Nanobody replacements against a Rhodanobacteraceae helix-turn-helix protein

The target is a helix-turn-helix domain-containing protein from Rhodanobacteraceae. Its site centres on the helical stretch from Y13 to R25, with R50, A85 and Y87 alongside.

Target sequence: MPRVSKTIHADEYPYFLELLFEVRRKAGVTQKDLAEAAGISQQYVSSVERGNLRLDALQLRRWLHACGSDLGRFGRELERRLARAGY

Starting nanobody: QVQLVESGGGSVQAGGSLRLSCVASGDILRISSMGWFRQAPGKEREGVAALYVRGPSTYYADSVKGRFTVSLDNAKNTVYLQMNSLKPEDTALYYCAARTEFGRLTIEPKEYDYWGQGTQVTVSA

Folding the sequences together gives this model.
């Protein structure tokens, strides 16, 4: 079996983080605003956006709703970007 | 616009270590990845290392793997290059560069939009 490491997720994960950052920025939502809307700390928001903490699917859903998006719209765009990058 | 200022270059003996720094300022939210490049006299500029500004992924030229480490301090908007086990062939002018278009991590110089003026690294035998 080929070596499976955290780098498999690291190769695709930047695409997730970039889209996540973009969704918040385009919505005009600050990290502080997002934290308040999603019931989490601003430090947690910052850590997620830096790639130091991960979201489960329902945490992601709340995050996206706070930015005026949802899992469906986010998922479709992420799939499109990953496919264009050859993943 | 983005401004990049490198520092930390100098002269060392083979086997030595240096740490380069690159401070980014200006419209830094536009940056998607940063990289280190080098150019030795009479040679073309070549990529050394790169990282995404959002996420843990890094990429290295084969010639420096295991010896060099690229890292980012988000709070200081500073990217570092830790260079260990230096060899005379590492002698070059080292540049910091920033890429705004998002894509697969790369050390191809043509993909980078903003460049520093460089810092000299000289490794003597």
């Amino acid at each position: 079996m080929p070596r499976v490491s955290k780098t498999i997720h690291a190769d695709e994960y930047p695409y997730f983080l970039e889209l996540l950052f973009e969704v918040r920025r385009k919505a005009g939502v600050t990290q502080k605003d997002l934290a308040e809307a999603a019931g989490i700390s601003q430090q947690y928001v910052s850590s997620v956006e830096r790639g130091n903490l991960r979201l489960d699917a329902l945490q992601l859903r709340r995050w996206l709703h706070a930015c005026g998006s949802d899992l469906g719209r986010f998922g479709r765009e992420l799939e499109r970007r990953l496919a264009r990058a050859g993943y | 616009q983005v401004q990049l200022v490198e520092s930390g270059g100098g002269s060392v003996q083979a086997g030595g270590s240096l740490r380069l720094s690159c401070v980014a300022s200006g419209d830094i939210l536009r940056i998607s990845s940063m990289g280190w490049f080098r150019q030795a006299p009479g040679k073309e500029r070549e990529g050394v290392a790169a990282l995404y500004v959002r996420g843990p992924s890094t990429y290295y030229a084969d010639s420096v793997k295991g010896r060099f480490t690229v890292s980012l301090d988000n709070a200081k908007n500073t990217v570092y290059l830790q260079m260990n086990s230096l060899k005379p062939e590492d002698t070059a002018l080292y540049y910091c560069a920033a890429r705004t278009e998002f894509g697969r991590l790369t050390i191809e110089p043509k993909e980078y939009d903003y460049w520093g003026q460089g810092t000299q690294v000289t490794v003597s035998a």

All structures and binding outcomes here come from computer prediction, not measurement. Numbering is sequential along each chain, with no antibody scheme. Replacements are always in the binder, and each variant is built on the running best, initially the starting nanobody.

Q: Binder Y52 rests on target P14, R54 pairs with E18 and lies against F21, G103 grazes Y15, and R104 contacts Y15, A85 and Y87. Is Y52F+R54D+G103R+R104K likely to gain or lose affinity?

A: It is likely to lose a great deal, and no reliable pose emerges. Aspartate facing target E18 may turn attraction into repulsion, though any of the four replacements could contribute.

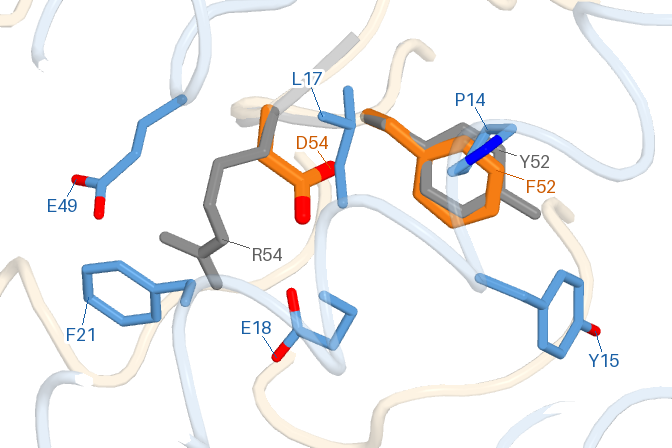
R54D and Y52F overlaid on the earlier pose near target P14, E18 and F21, with old side chains gray, new ones orange and target residues blue. These views use one predicted model apiece and draw its polar contacts as dashes; the text follows the consensus of the predictions, so the two can differ.

Q: Binder R54 forms a salt bridge with target E18, G55 shares a backbone hydrogen bond with R50, and F102 covers P14, Y15 and E18. Is R54N+G55R+F102G a stronger binder?

A: No, it is predicted to be far weaker, with no dependable placement. Removing both a charge pair and an aromatic ring probably costs too much.

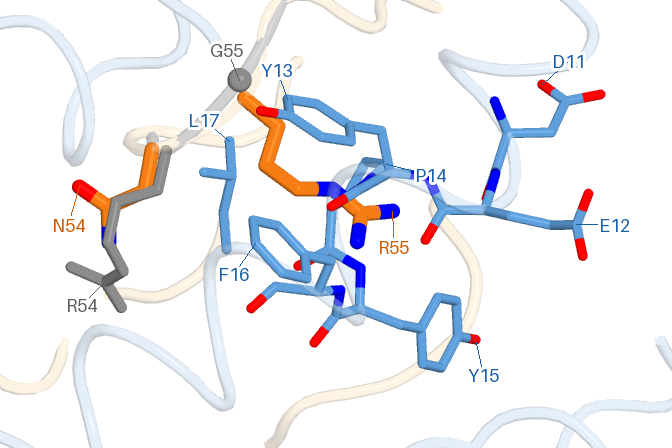
R54N and G55R overlaid on the earlier pose near target Y13, P14 and L17.

Q: Binder Y52 meets target P14, S57 brushes D11 and P14, G103 grazes Y15, and R104 hydrogen-bonds with Y15 and the A85 backbone. Would Y52M+S57N+G103L+R104Y mature affinity?

A: No, predicted affinity erodes sharply and the pose is uncertain. Leucine may crowd a turn suited to glycine, and tyrosine may not reproduce the arginine's bonds.

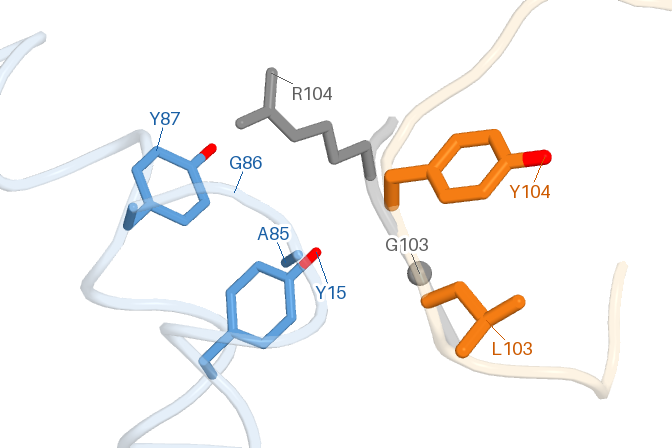
R104Y and G103L overlaid on the earlier pose near target Y15, A85 and Y87.

Q: Binder L29 skims target F21 and R25, P56 has no lasting contact, and F102 covers P14, Y15 and E18. Would L29V+P56M+F102V bind less well than the running best?

A: Yes, far less well in the prediction, which settles on no pose. Valine offers less surface than phenylalanine, and losing proline may loosen CDR2.

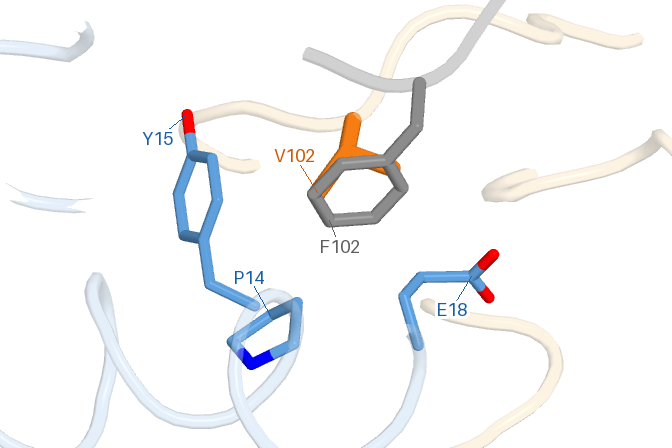
F102V beside target P14, Y15 and E18.

Q: Binder S32 and E111 make no regular contact, while Y52 rests on target P14. Would S32T+Y52W+E111D change binding?

A: Yes, it is expected to bind much more weakly, without a trustworthy pose. Tryptophan may be too bulky beside P14, although the two conservative replacements cannot be cleared.

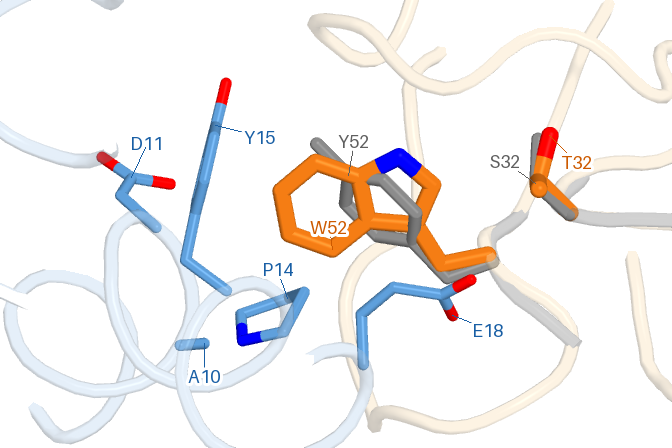
Y52W and S32T overlaid on the earlier pose near target P14, Y15 and E18.

Q: Binder L29 skims target F21 and R25, G55 bonds to the R50 backbone, and S57 brushes D11 and P14. Is L29F+G55P+S57N likely to gain or lose affinity?

A: It is likely to gain, and it becomes the running best. F29 packs against F21 and R25, and N57 hydrogen-bonds to the target's A10 backbone. P55 trades the R50 bond for packing on Y13, P14 and L17, a nonpolar patch that suits its ring. Proline may also stiffen the loop, but the three replacements share the credit.

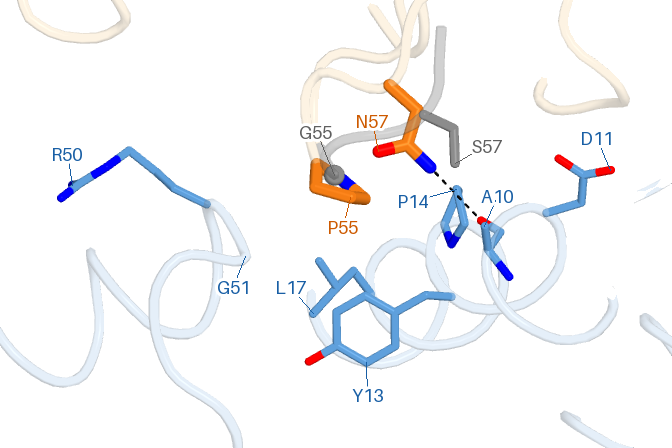
G55P and S57N among target A10, Y13, P14, L17 and R50.

Q: Binder F29 lies against target F21 and R25, N57 bonds to A10, T100 has no stable contact, and R104 engages Y15, A85 and Y87. Is F29D+N57H+T100V+R104K a stronger binder?

A: Yes, it is predicted to be stronger, and all four replacements enter the running best. D29 still packs on F21 and R25, where its negative charge may suit the arginine, though no salt bridge appears. H57 packs on and hydrogen-bonds to target D11 in place of the A10 bond. K104 keeps the bonds to Y15 and A85 and the Y87 contact, and adds packing on A85. V100 makes no steady contact, and no single replacement can be credited.

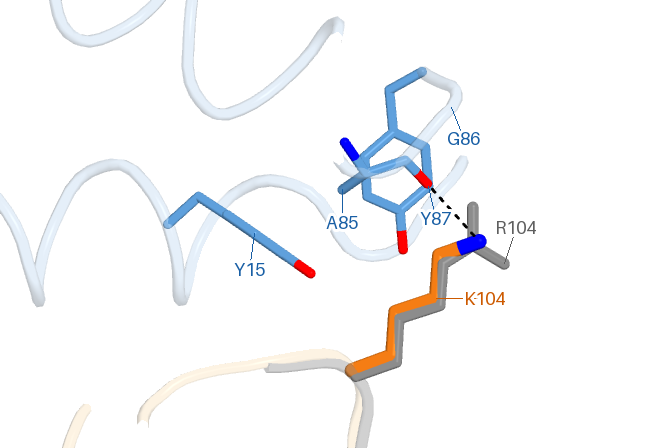
R104K beside target Y15, A85 and Y87.

Q: Binder D29 meets target F21 and R25, R54 now lies along L17 and F21 while pairing with E18, and F102 covers P14, Y15 and E18. Would D29E+R54P+F102N mature affinity?

A: No, computed affinity falls steeply and no convincing complex forms. Proline cannot supply the salt bridge, and polar asparagine is probably a poor substitute for a broad ring.

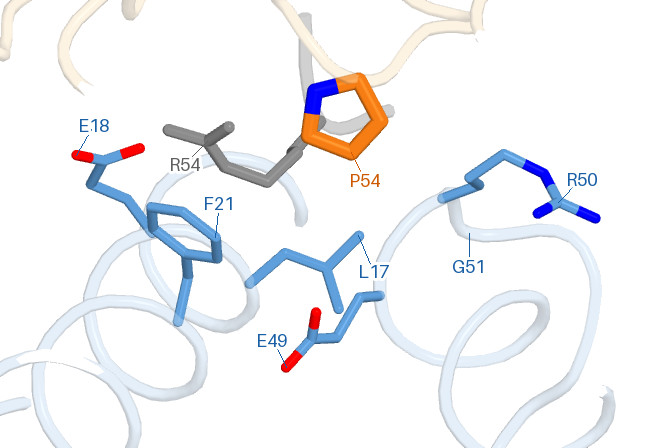
R54P overlaid on the earlier pose near target L17, E18 and F21.

Q: Binder D29 meets target F21 and R25, H57 bonds to D11, K104 engages Y15, A85 and Y87, and K110 has no regular partner. Would D29L+H57R+K104R+K110R bind less well than the running best?

A: Yes, it is predicted to bind far less well. R57 bonds to the backbone of target I8, H9 and A10, and R104 adds a bond to Y87. However, L29 misses R25, position 57 leaves D11, and position 104 stops packing on A85. Binder P55 also loses Y13, and framework N74 loses R50. The new hydrogen bonds apparently fail to compensate.

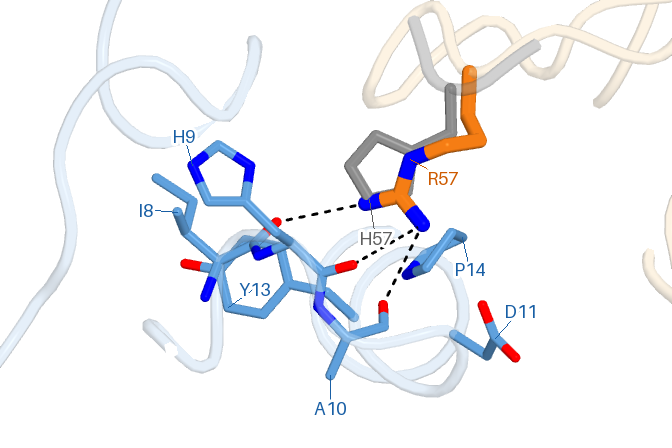
H57R beside target I8, H9, A10 and D11.

Q: Binder D29 meets target F21 and R25, Y52 rests on P14, R54 pairs with E18, and F102 covers P14, Y15 and E18. Would D29I+Y52G+R54Y+F102L change binding?

A: Yes, modelled binding is much weaker and the placement unresolved. Both rings on P14 go along with the salt bridge, probably stripping the interface's centre.

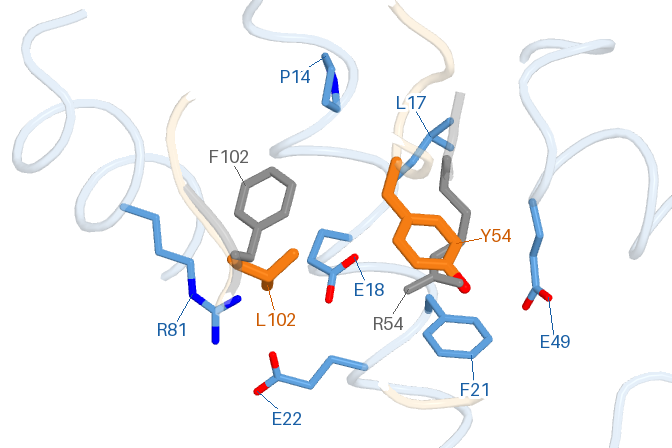
R54Y and F102L overlaid on the earlier pose near target P14, E18 and F21.

Q: Binder Y52 and F102 share target P14, R54 pairs with E18, and P56 grazes R50. Is Y52K+R54V+P56V+F102W likely to gain or lose affinity?

A: It is likely to lose heavily, with no credible pose. Valine cannot pair with E18, and lysine lacks a flat face to lay against P14.

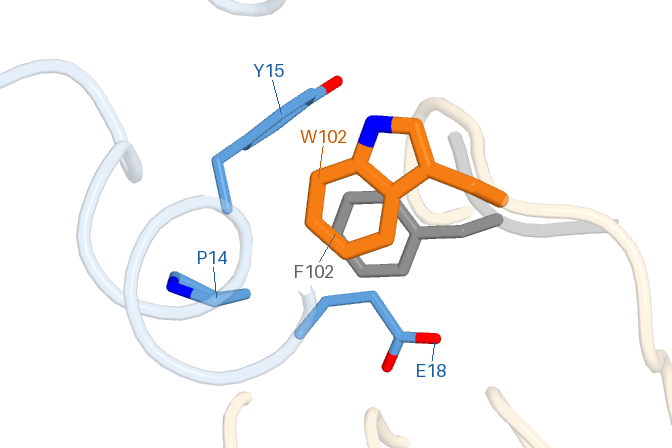
F102W overlaid on the earlier pose near target P14, Y15 and E18.

Q: Binder S32 brushes target E18, Y52 rests on P14, and F102 covers P14, Y15 and E18. Is S32P+Y52R+F102M a stronger binder?

A: No, it is predicted to be far weaker. P32 packs on E18, and R52 and M102 keep their predecessors' partners. Yet binder K104 loses its bonds to Y15 and A85, and N74 loses R50. Flexible chains replacing rings, or the new proline, may shift how the loops sit.

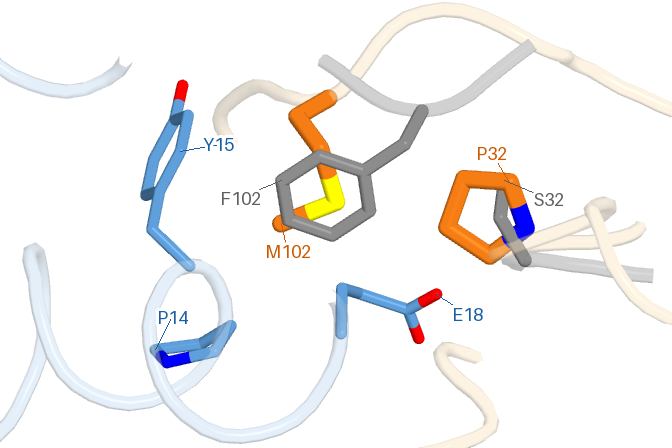
F102M and S32P beside target P14, Y15 and E18.

Q: Binder R54 engages target L17, E18 and F21, F102 covers P14, Y15 and E18, and G103 grazes Y15. Would R54M+F102W+G103L mature affinity?

A: No, expected affinity erodes badly and the pose is doubtful. Methionine mimics arginine's stalk without its charge, and two larger residues may crowd CDR3.

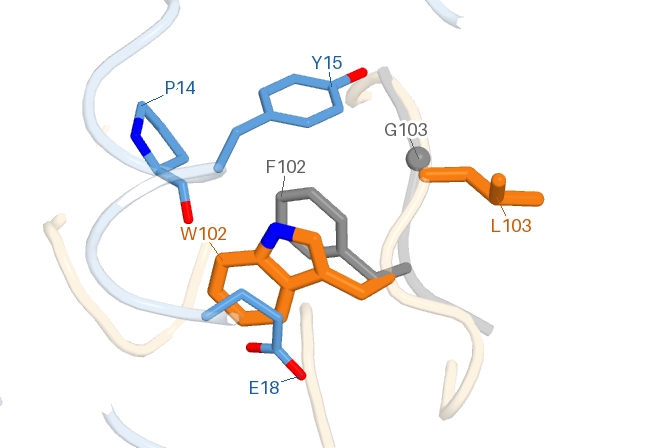
F102W and G103L overlaid on the earlier pose near target P14, Y15 and E18.

Q: Binder R54 pairs with target E18, H57 bonds to D11, and F102 covers P14, Y15 and E18. Would R54W+H57Y+F102A bind less well than the running best?

A: Yes, far less well by prediction, with no settled position. Added rings in CDR2 seemingly cannot offset the lost charge and the gap left by alanine.

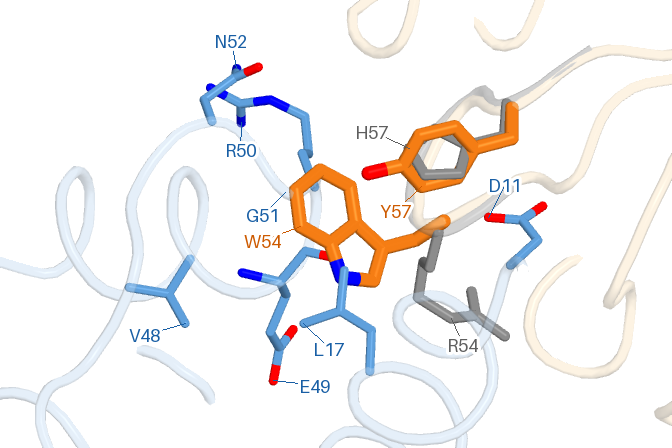
R54W and H57Y overlaid on the earlier pose near target D11, L17 and R50.

Q: Binder R54 pairs with target E18, H57 bonds to D11, and K104 engages Y15, A85 and Y87. Would R54F+H57R+K104V change binding?

A: Yes, computed binding is much weaker, with no clear pose. Phenylalanine cannot pair with E18, and valine probably lacks lysine's reach toward A85 and Y87.

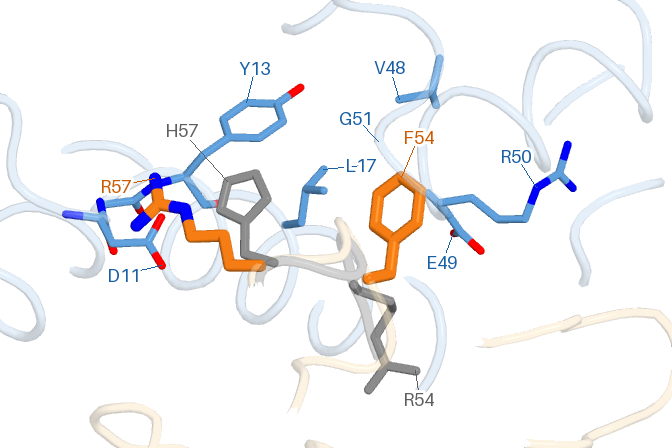
R54F and H57R overlaid on the earlier pose near target D11, Y13 and L17.

Q: Binder Y52 rests on target P14, R54 engages L17, E18 and F21, and F102 covers P14, Y15 and E18. Is Y52F+R54Y+F102L likely to gain or lose affinity?

A: It is likely to lose greatly, and the modelled binder moves elsewhere. F52 meets target C67 and G68, Y54 meets H65, S69 and D70, and L102 meets S69 and R73. The move suggests that the original trio helps specify the site.

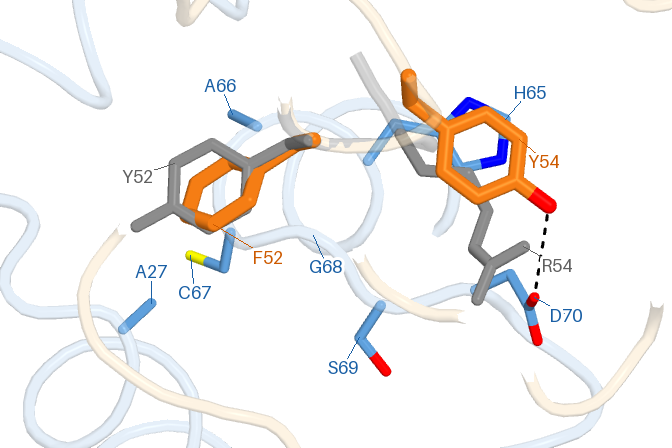
R54Y and Y52F near target H65, C67, G68 and D70, with the old binder overlaid on the new pose.

Q: Binder D29 meets target F21 and R25, R54 pairs with E18, and P55 sits on Y13, P14 and L17. Is D29W+R54I+P55Q a stronger binder?

A: No, it is predicted to be far weaker and cannot be placed reliably. Losing the salt bridge and putting polar glutamine on a nonpolar patch are both plausible causes.

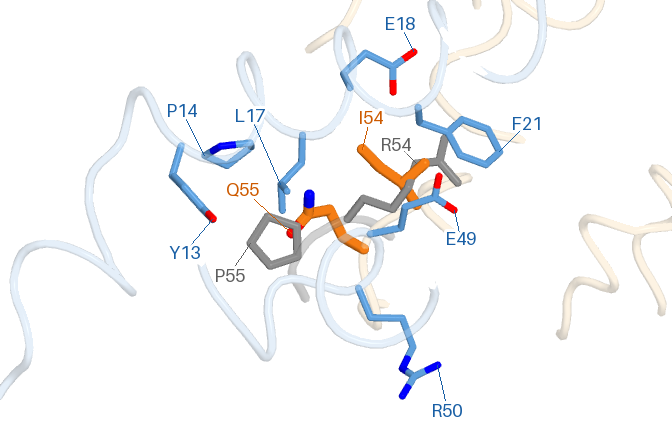
R54I and P55Q beside target Y13, P14, L17 and E18.

The best design overall comes from the seventh variant and differs from the start by L29D+G55P+S57H+T100V+R104K. It is predicted to bind far better than the start, with a confidently modelled interface.

Final nanobody: QVQLVESGGGSVQAGGSLRLSCVASGDIDRISSMGWFRQAPGKEREGVAALYVRPPHTYYADSVKGRFTVSLDNAKNTVYLQMNSLKPEDTALYYCAARVEFGKLTIEPKEYDYWGQGTQVTVSA

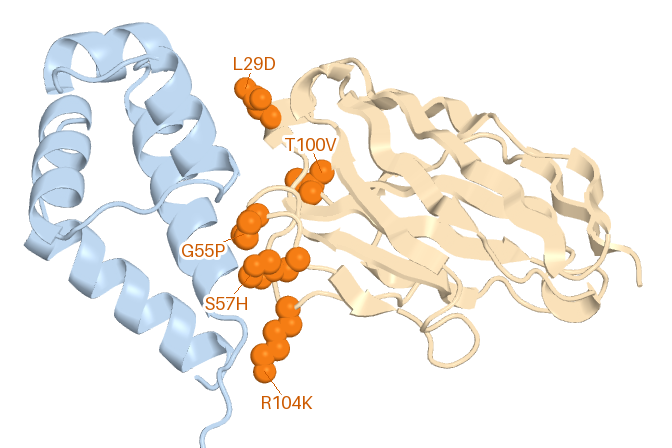
The final complex, with the target pale blue, the binder pale orange and side chains that differ from the start as orange spheres.

The predictions favor a binder that keeps aromatic Y52 and F102 over target P14, with F102 also covering Y15 and E18, and keeps R54, whose charge meets E18 while its stalk packs on L17 and F21. Every variant altering any of these three fares far worse, although none changes one alone.

Around that core, they favor compact P55 on target Y13, P14 and L17, a hydrogen-bonding histidine at 57 for D11, and a long basic side chain at 104, lysine in the best design, toward Y15, A85 and Y87. Position 29 accepts phenylalanine or aspartate against F21 and R25, and framework N74 rests on R50. The predictions discourage removing the charge at 54, resizing the central rings, adding bulk at G103, or gaining peripheral hydrogen bonds at the expense of existing packing.